# Nanobody replacements at the surface of a primosomal protein

The target is the primosomal protein N C-terminal domain-containing protein from Bacillaceae.

Target sequence: MTLITVAHQEAPAAAKTAEKIAAYMRKQLSNEAVVLGPVASPIARLHDRYRYQCMIKYKREPNVTAALKAVIDRYQADAAHGGAAITVDTNPYMMM

Starting nanobody, numbered sequentially along its chain: QVQLVESGGGLVQPGGSLRLSCVDSRSISEELDPNWYRQAPGKERELVAALGRNGRTIYADSVKGRFTISRDNAKNTVYLQMRDLKPEDTAVYYCNLEYADSLIPGPWGQGTQVTVSS

Here is the predicted structure of the unmutated complex.
């Protein structure tokens, strides 16, 4: 189980990026995987940052690590220049 | 071979209107989602408007109710209709196309300047 969090100063930009990531992950993973969301994260609303989250439920997906790395790599530099920031947590229950 | 071409920028007074156009002479596929971004001097590029395959639109909060993104597939053209322009809308505006479900970067235009000043 993997939680993807997308954060940005503008809620529409966070939402757009989260929708793109969810669509990409659905395409990369088998139909046995479930991609939930994106949904706004009310708990993670902080000063000047909006968060949208996707949850990926899977048992055996050999491509999941490579797909997640591609997402992180694609958006990593953008965060330093006003783009959305991406956080990936493969054990999200520890965030509670 | 080359990318998107934006046009329709210029100098306009506050409260005025402009319509930006973005043309891809090769084709604007229904599989590609158009976006408009802007970048003011010394600032980061920001999303202004996005149009999804199923007609869903996304706008920056600062432009909601004033800007409208649209497309005309018969003319291979994407538009940004800007109304009630304000000095803070001054920026270079960029058109971008992207796949809904691929991380491959889509094409960008070279930009068109919009200047709003009294």
């Amino acid at each position: 189980m993997t939680l993807i969090t997308v954060a940005h100063q503008e809620a529409p930009a966070a939402a757009k990026t989260a929708e793109k990531i969810a669509a990409y992950m659905r395409k990369q993973l088998s139909n046995e995987a479930v991609v939930l969301g994106p949904v706004a994260s009310p708990i993670a609303r902080l000063h000047d940052r909006y968060r949208y989250q996707c949850m990926i439920k899977y048992k055996r997906e050999p491509n999941v690590t490579a797909a997640l790395k591609a997402v992180i790599d694609r958006y990593q530099a953008d965060a330093a220049h006003g783009g959305a920031a991406i956080t990936v947590d493969t054990n999200p229950y520890m965030m509670m | 071979q080359v990318q998107l071409v934006e046009s329709g920028g210029g100098l306009v007074q506050p409260g005025g209107s402009l319509r930006l156009s973005c043309v891809d002479s090769r084709s604007i596929s229904e599989e590609l989602d158009p976006n408009w971004y802007r970048q003011a001097p010394g600032k980061e590029r920001e999303l202004v408007a996005a149009l999804g395959r199923n007609g869903r639109t996304i706008y920056a909060d600062s432009v909601k109710g004033r800007f409208t993104i649209s497309r005309d597939n018969a003319k291979n053209t994407v538009y940004l209709q800007m109304r009630d322009l304000k000095p803070e809308d001054t920026a270079v505006y960029y058109c971008n196309l992207e796949y809904a479900d691929s991380l491959i970067p889509g094409p960008w235009g070279q930009g068109t300047q919009v200047t709003v000043s009294s």

All structures and outcomes here come from computation, and none is measured in an experiment.

## Trial 1: phenylalanine in place of Leu103

Problem: The starting design is the first reference, the design to beat. How does phenylalanine in place of its CDR3 residue Leu103 compare?

Solution: Predicted binding is reduced. Leucine nestles against the target's Tyr24, Ala70, Val71 and Arg74 and makes a backbone hydrogen bond with Arg74. With phenylalanine, the model cannot place the binder reliably. The rigid ring may be too bulky for this largely nonpolar patch, and leucine stays.

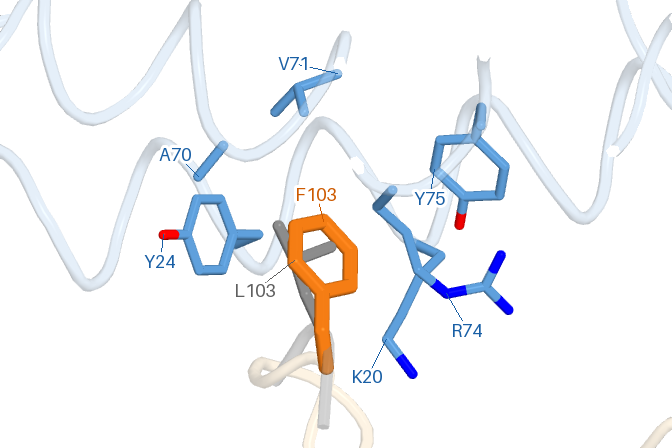
Phenylalanine (orange) in place of Leu103 (gray), with target residues in blue, including Tyr24, Val71 and Arg74. In every panel, a dashed line is a polar contact in that particular model; the description keeps to bonds found in a majority of the models.

## Trial 2: lysine in place of Tyr99

Problem: What does lysine in place of Tyr99 do in CDR3?

Solution: It leaves predicted binding essentially unchanged, so tyrosine is retained. Either residue makes a backbone hydrogen bond with the target's Lys20, which needs no aromatic ring. The new positive charge lies near the target's Lys27, while binder Asn35 gains contact with target Lys16; these effects may offset each other.

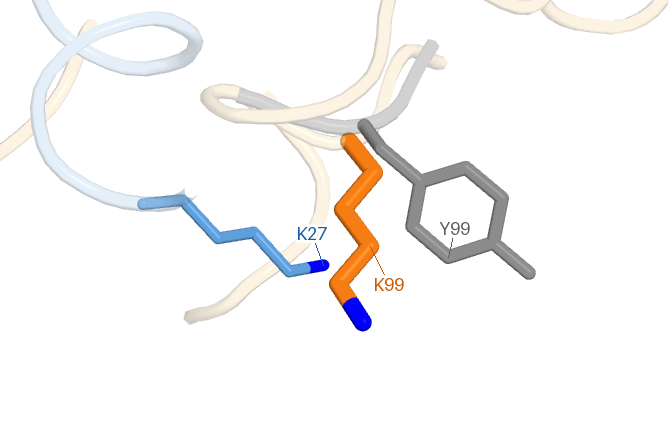
Lysine in place of Tyr99, with the target's Lys27.

## Trial 3: threonine in place of Tyr99

Problem: How does the nanobody fare with threonine in place of Tyr99?

Solution: It is much less likely to bind, by the model, and Tyr99 stays. No dependable complex emerges, so the fate of the backbone bond to target Lys20 is unknown. Since lysine is tolerated, threonine's branching next to the backbone may be the trouble, perhaps altering the shape of CDR3.

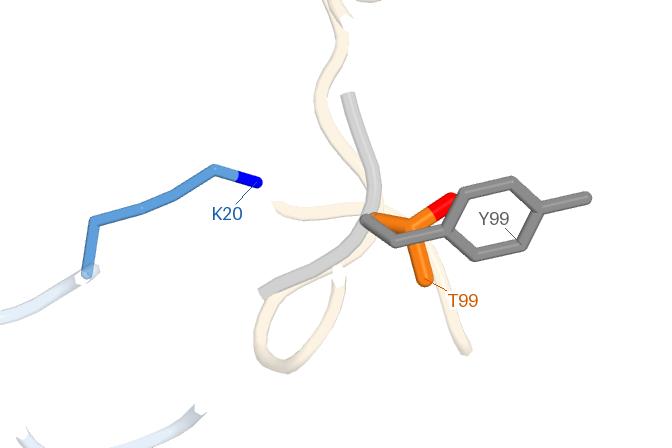
Threonine in place of Tyr99, with the target's Lys20.

## Trial 4: methionine in place of Leu103

Problem: What follows from methionine in place of Leu103 in CDR3?

Solution: The modelled interaction gets weaker, and leucine is kept. Methionine touches all of leucine's target partners and adds Lys20 and Tyr75, but loses the backbone hydrogen bond to Arg74. Binder Glu98 gains a salt bridge to that arginine, while binder Asp101 loses its contact with target Ala23 and its salt bridge to Lys27. The longer side chain seems to fit only by shifting the loop.

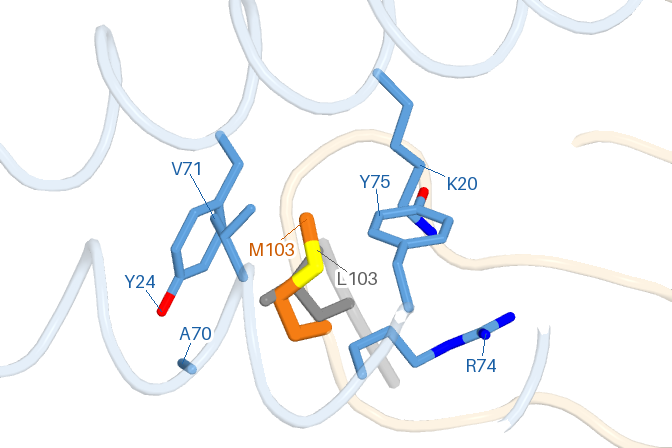
Methionine in place of Leu103, among target residues including Lys20, Tyr24, Arg74 and Tyr75.

## Trial 5: alanine in place of Pro34

Problem: What is the effect of alanine in place of Pro34 in CDR1?

Solution: The variant is expected to be a stronger binder and becomes the reference. Neither residue has a lasting contact with the target, but binder Leu47 now rests against target Pro12, and binder Arg56 against target Glu19. Removing proline's backbone constraint may let the binding face settle more closely.

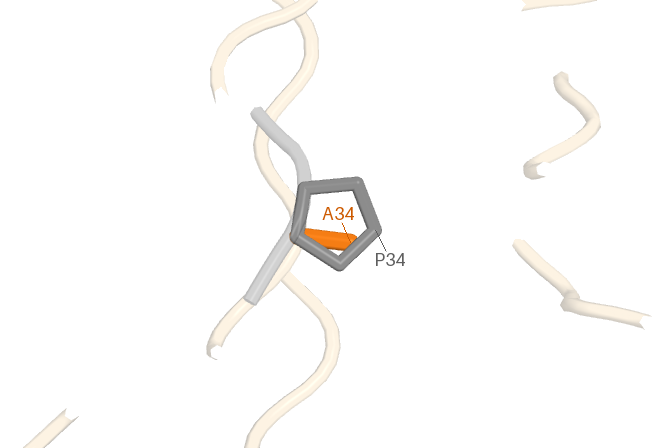
Alanine in place of Pro34, with no target residue near enough to draw.

## Trial 6: alanine in place of Ser102

Problem: Does alanine in place of Ser102, in CDR3, change the prediction?

Solution: Predicted binding is sharply reduced, so serine stays. The backbone hydrogen bond with target Lys20 survives, and binder Ala100 gains one to the same lysine, while binder Leu47 parts from target Pro12. These small shifts do not explain so large a loss. Serine's hydroxyl might help hold the loop in shape.

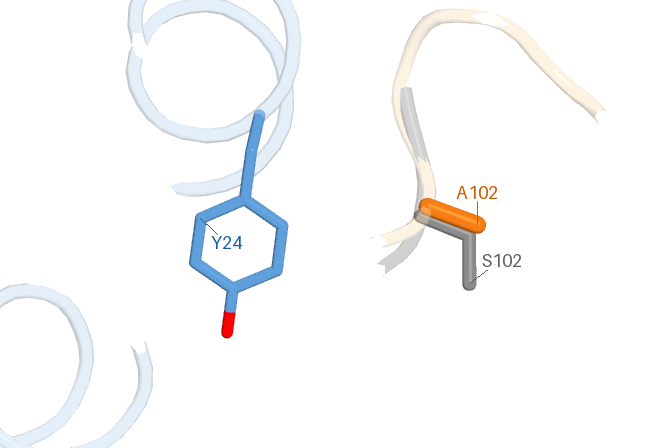
Alanine in place of Ser102, with the target's Tyr24.

## Trial 7: alanine in place of Pro105

Problem: What happens with alanine in place of Pro105, further along CDR3?

Solution: This design is expected to be a weaker binder and is set aside. Both residues only graze the target's Arg74, so the contacts offer no explanation. Proline's stiffness may help position the binder's nearby Leu103.

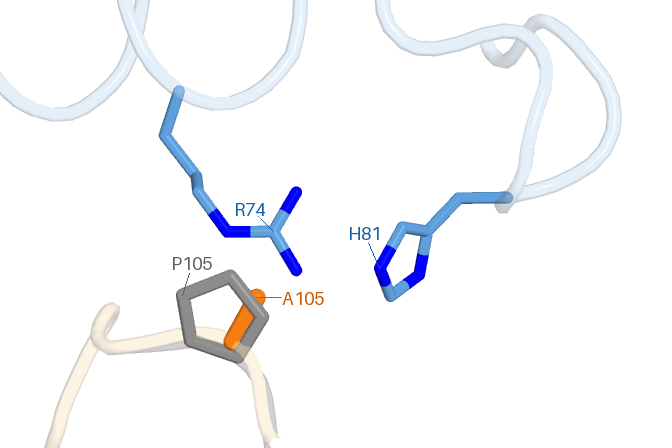
Alanine in place of Pro105, with the target's Arg74 and His81.

## Trial 8: isoleucine in place of Arg56

Problem: In CDR2, how does isoleucine in place of Arg56 perform?

Solution: The modelled interaction weakens, and arginine remains. Arg56 lies against the target's Glu19 and forms a salt bridge with it. Isoleucine, shorter and uncharged, makes no consistent target contact, and binder Leu47 also loses touch with target Pro12. The missing charge pair is the likeliest cause.

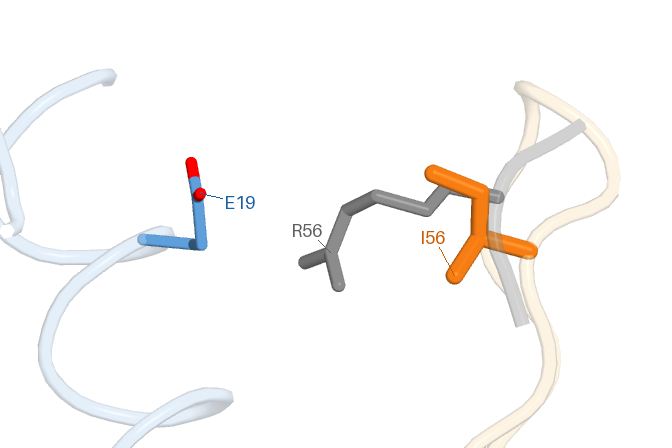
Isoleucine in place of Arg56, with the target's Glu19.

## Trial 9: glutamate in place of Asp101

Problem: What comes of glutamate in place of Asp101 in CDR3?

Solution: By the model, the variant is less likely to bind, so aspartate is kept. Both acids touch the target's Lys27 and form a salt bridge with it, but only aspartate also sits against target Ala23. Length appears to matter alongside charge, with the shorter acid fitting this helix more snugly.

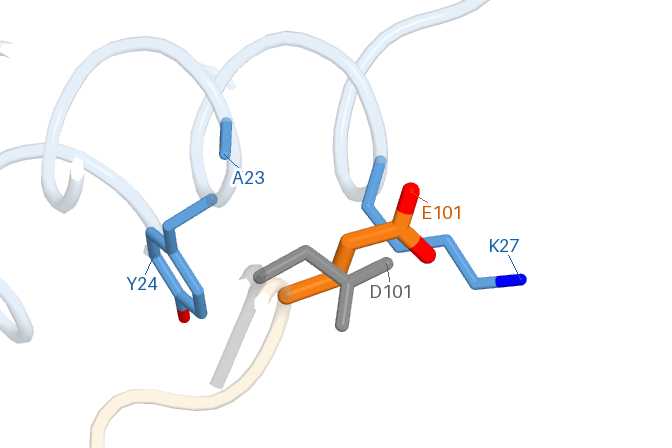
Glutamate in place of Asp101, with the target's Ala23, Tyr24 and Lys27.

## Trial 10: glycine in place of Asn35

Problem: How does the reference respond to glycine in place of Asn35 in CDR1?

Solution: Predicted binding is about the same, and the replacement is not adopted. Asparagine leans on the target's Lys16, whereas glycine has no side chain and no persistent target contact. Either that contact contributes little, or something compensates for its loss.

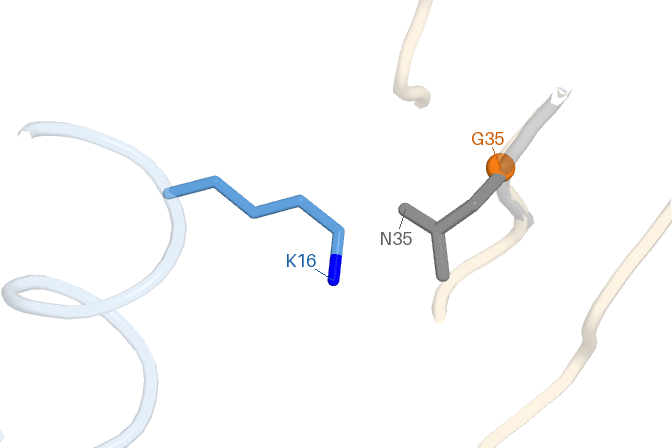
Glycine in place of Asn35, with the target's Lys16.

## Trial 11: leucine in place of Gly52

Problem: What does leucine in place of Gly52 do in CDR2?

Solution: The modelled interaction gets stronger, and Leu52 joins Ala34 in the reference. Glycine has no steady hold on the target, while leucine reaches Glu19, the target partner of binder Arg56. Covering the nonpolar stem of that glutamate plausibly supplies the gain, even though binder Glu46 now lies near the similarly charged target Glu10.

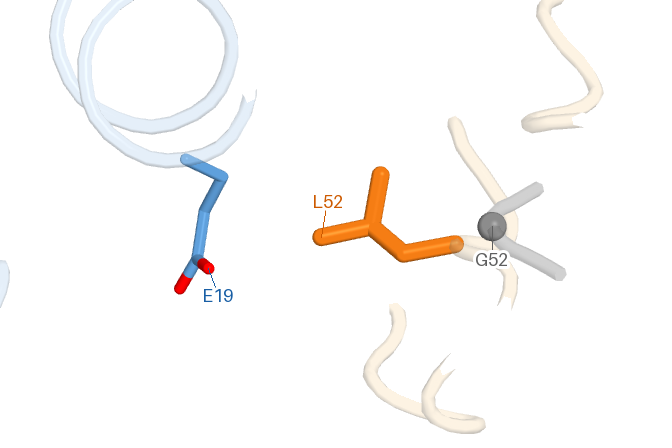
Leucine in place of Gly52, with the target's Glu19.

## Trial 12: isoleucine in place of Asp33

Problem: What results from isoleucine in place of Asp33 in CDR1?

Solution: Predicted binding is reduced, and Asp33 stays. Aspartate only brushes the target's Lys20; in the variant, both isoleucine and binder Glu98 press against it, and binder Asn35 gains a hydrogen bond to target Lys16. However, binder Tyr99 loses its backbone hydrogen bond with Lys20. Crowding this lysine may cost more than the new contacts return.

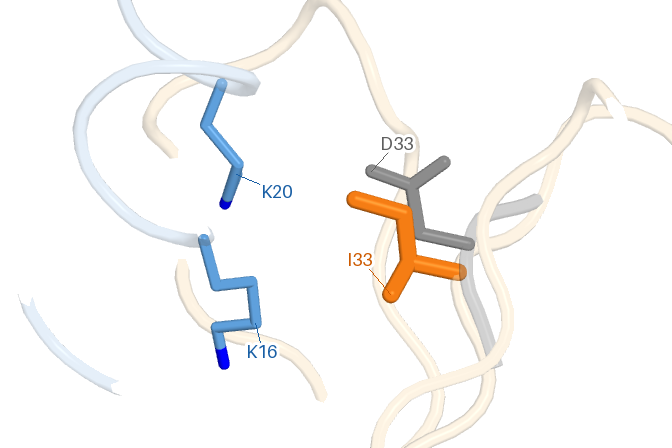
Isoleucine in place of Asp33, with the target's Lys16 and Lys20.

## Trial 13: isoleucine in place of Leu103

Problem: How does isoleucine in place of Leu103 in CDR3 compare with the reference?

Solution: The modelled interaction holds about level, so leucine remains. Isoleucine preserves the contacts with target Tyr24, Ala70, Val71 and Arg74, including the backbone hydrogen bond, and binder Pro105 settles against Arg74. Taken with phenylalanine and methionine, this suggests the patch prefers a branched aliphatic side chain of leucine's size.

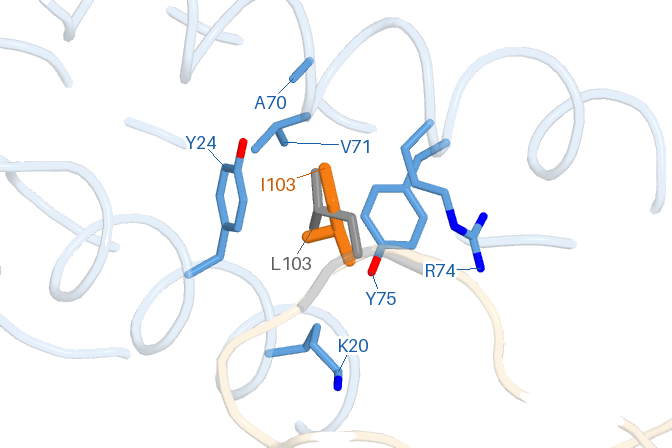
Isoleucine in place of Leu103, among target residues including Tyr24, Ala70, Val71 and Arg74.

## Trial 14: isoleucine in place of Glu98

Problem: What happens with isoleucine in place of Glu98, near the start of CDR3?

Solution: The result is expected to be a far weaker binder and is discarded. Glutamate forms salt bridges with the target's Lys16 and Lys20, a helical turn apart. The variant yields no trustworthy binding arrangement, probably because a nonpolar side chain cannot balance those positive charges.

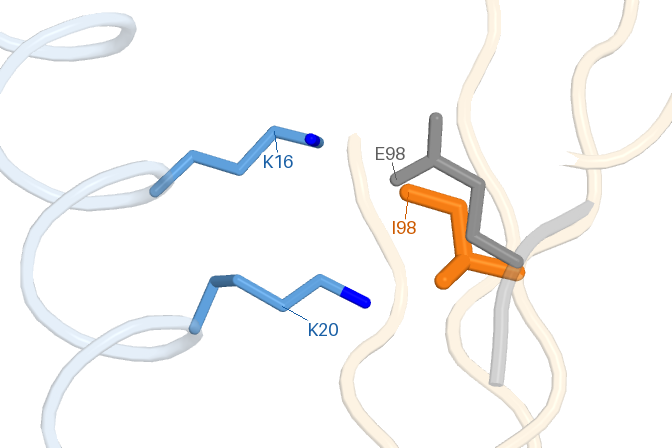
Isoleucine in place of Glu98, overlaid on the reference's pose, with the target's Lys16 and Lys20.

## Trial 15: tyrosine in place of Ile58

Problem: Does tyrosine in place of Ile58, in CDR2, change the prediction?

Solution: The variant is about as likely to bind, by the model, and isoleucine is retained. Both residues cover the target's Pro12, Ala15 and Lys16. Tyrosine also touches and hydrogen-bonds to target Glu19, while binder Leu47 reaches target Ala13. The additions bring no clear benefit, perhaps because stripping water from polar groups has its own cost.

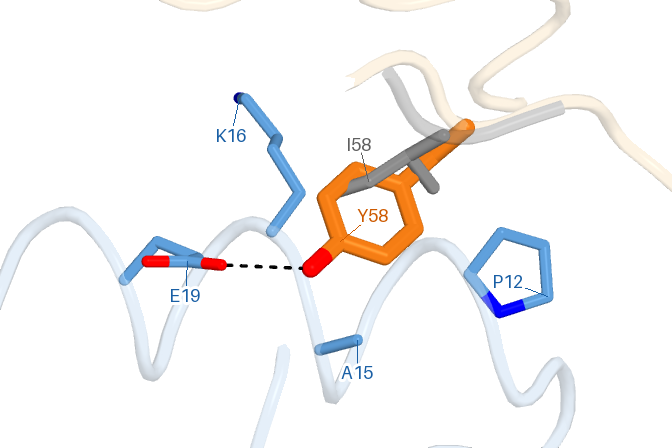
Tyrosine in place of Ile58, with the target's Pro12, Ala15, Lys16 and Glu19.

## Trial 16: glycine in place of Glu98

Problem: What is the effect of glycine in place of Glu98 in CDR3?

Solution: Predicted binding is greatly reduced, and glutamate stays. Glycine cannot form the salt bridges to target Lys16 and Lys20, and the binder's placement becomes uncertain. Since both tiny glycine and bulky isoleucine fare badly, the lost carboxylate is a likelier explanation than size.

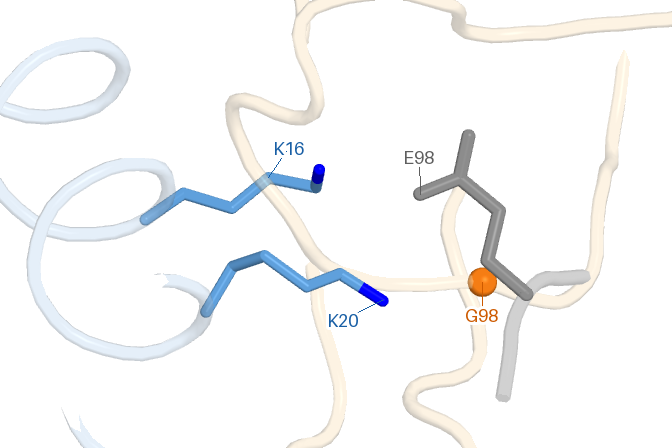
Glycine in place of Glu98, overlaid on the reference's pose, with the target's Lys16 and Lys20.

## Trial 17: glycine in place of Asn35

Problem: With Leu52 in the reference, what does glycine in place of Asn35 do in CDR1?

Solution: Predicted binding is improved, and this variant becomes the reference. As in trial 10, asparagine's contact with target Lys16 disappears and glycine supplies none, so these contacts do not explain the gain. The two backgrounds differ only at position 52, which suggests that extra room or flexibility at position 35 helps once leucine is present.

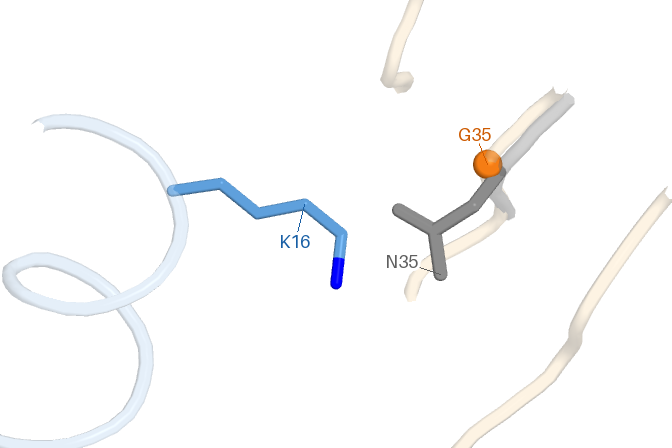
Glycine in place of Asn35, with the target's Lys16.

## The resulting design

The best design overall has alanine in place of Pro34, glycine in place of Asn35 and leucine in place of Gly52. It is expected to be a much stronger binder than the starting nanobody, and its interface is modelled with confidence.

Final sequence: QVQLVESGGGLVQPGGSLRLSCVDSRSISEELDAGWYRQAPGKERELVAALLRNGRTIYADSVKGRFTISRDNAKNTVYLQMRDLKPEDTAVYYCNLEYADSLIPGPWGQGTQVTVSS

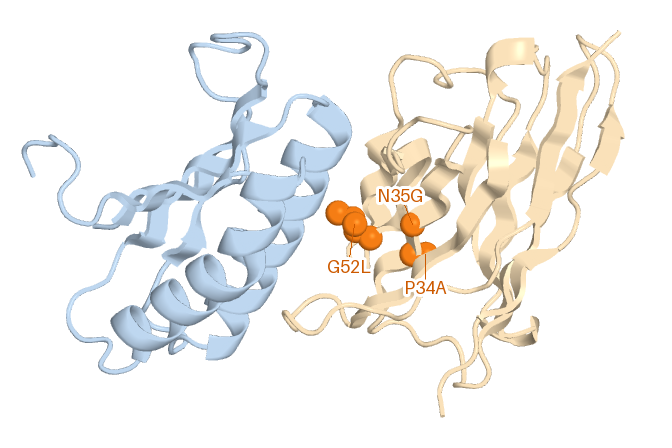
The whole final complex, with the target pale blue, the binder pale orange and the side chains that differ from the start as orange spheres.

## What this target wants from a binder

The predictions favor a CDR3 that matches the target's lysines with acids and its nonpolar patch with a branched aliphatic side chain. That means binder Glu98 for target Lys20, the short acid Asp101 for target Ala23 and Lys27, and leucine or isoleucine at binder position 103 for target Tyr24, Ala70, Val71 and Arg74. The binder's Tyr99 and Ser102 add backbone hydrogen bonds with target Lys20.

In CDR2, they favor the positive charge of Arg56 and the nonpolar bulk of Leu52 beside target Glu19, with isoleucine or tyrosine at position 58 over target Pro12, Ala15 and Lys16. In the final model, Lys16 also meets the binder's Leu47 and Ala50 and hydrogen-bonds to its Tyr37. In CDR1, alanine is favored at position 34, and glycine at 35 when Leu52 is present, though neither has a steady target contact.

The predictions weigh most heavily against removing the binder's acid at 98, or placing threonine at 99 or alanine at 102. They also disfavor phenylalanine or methionine at 103, glutamate at 101, alanine at 105, and isoleucine at 33 or 56. Extra contacts alone are a poor guide: the models favor additions that leave the existing salt bridges and backbone hydrogen bonds in place.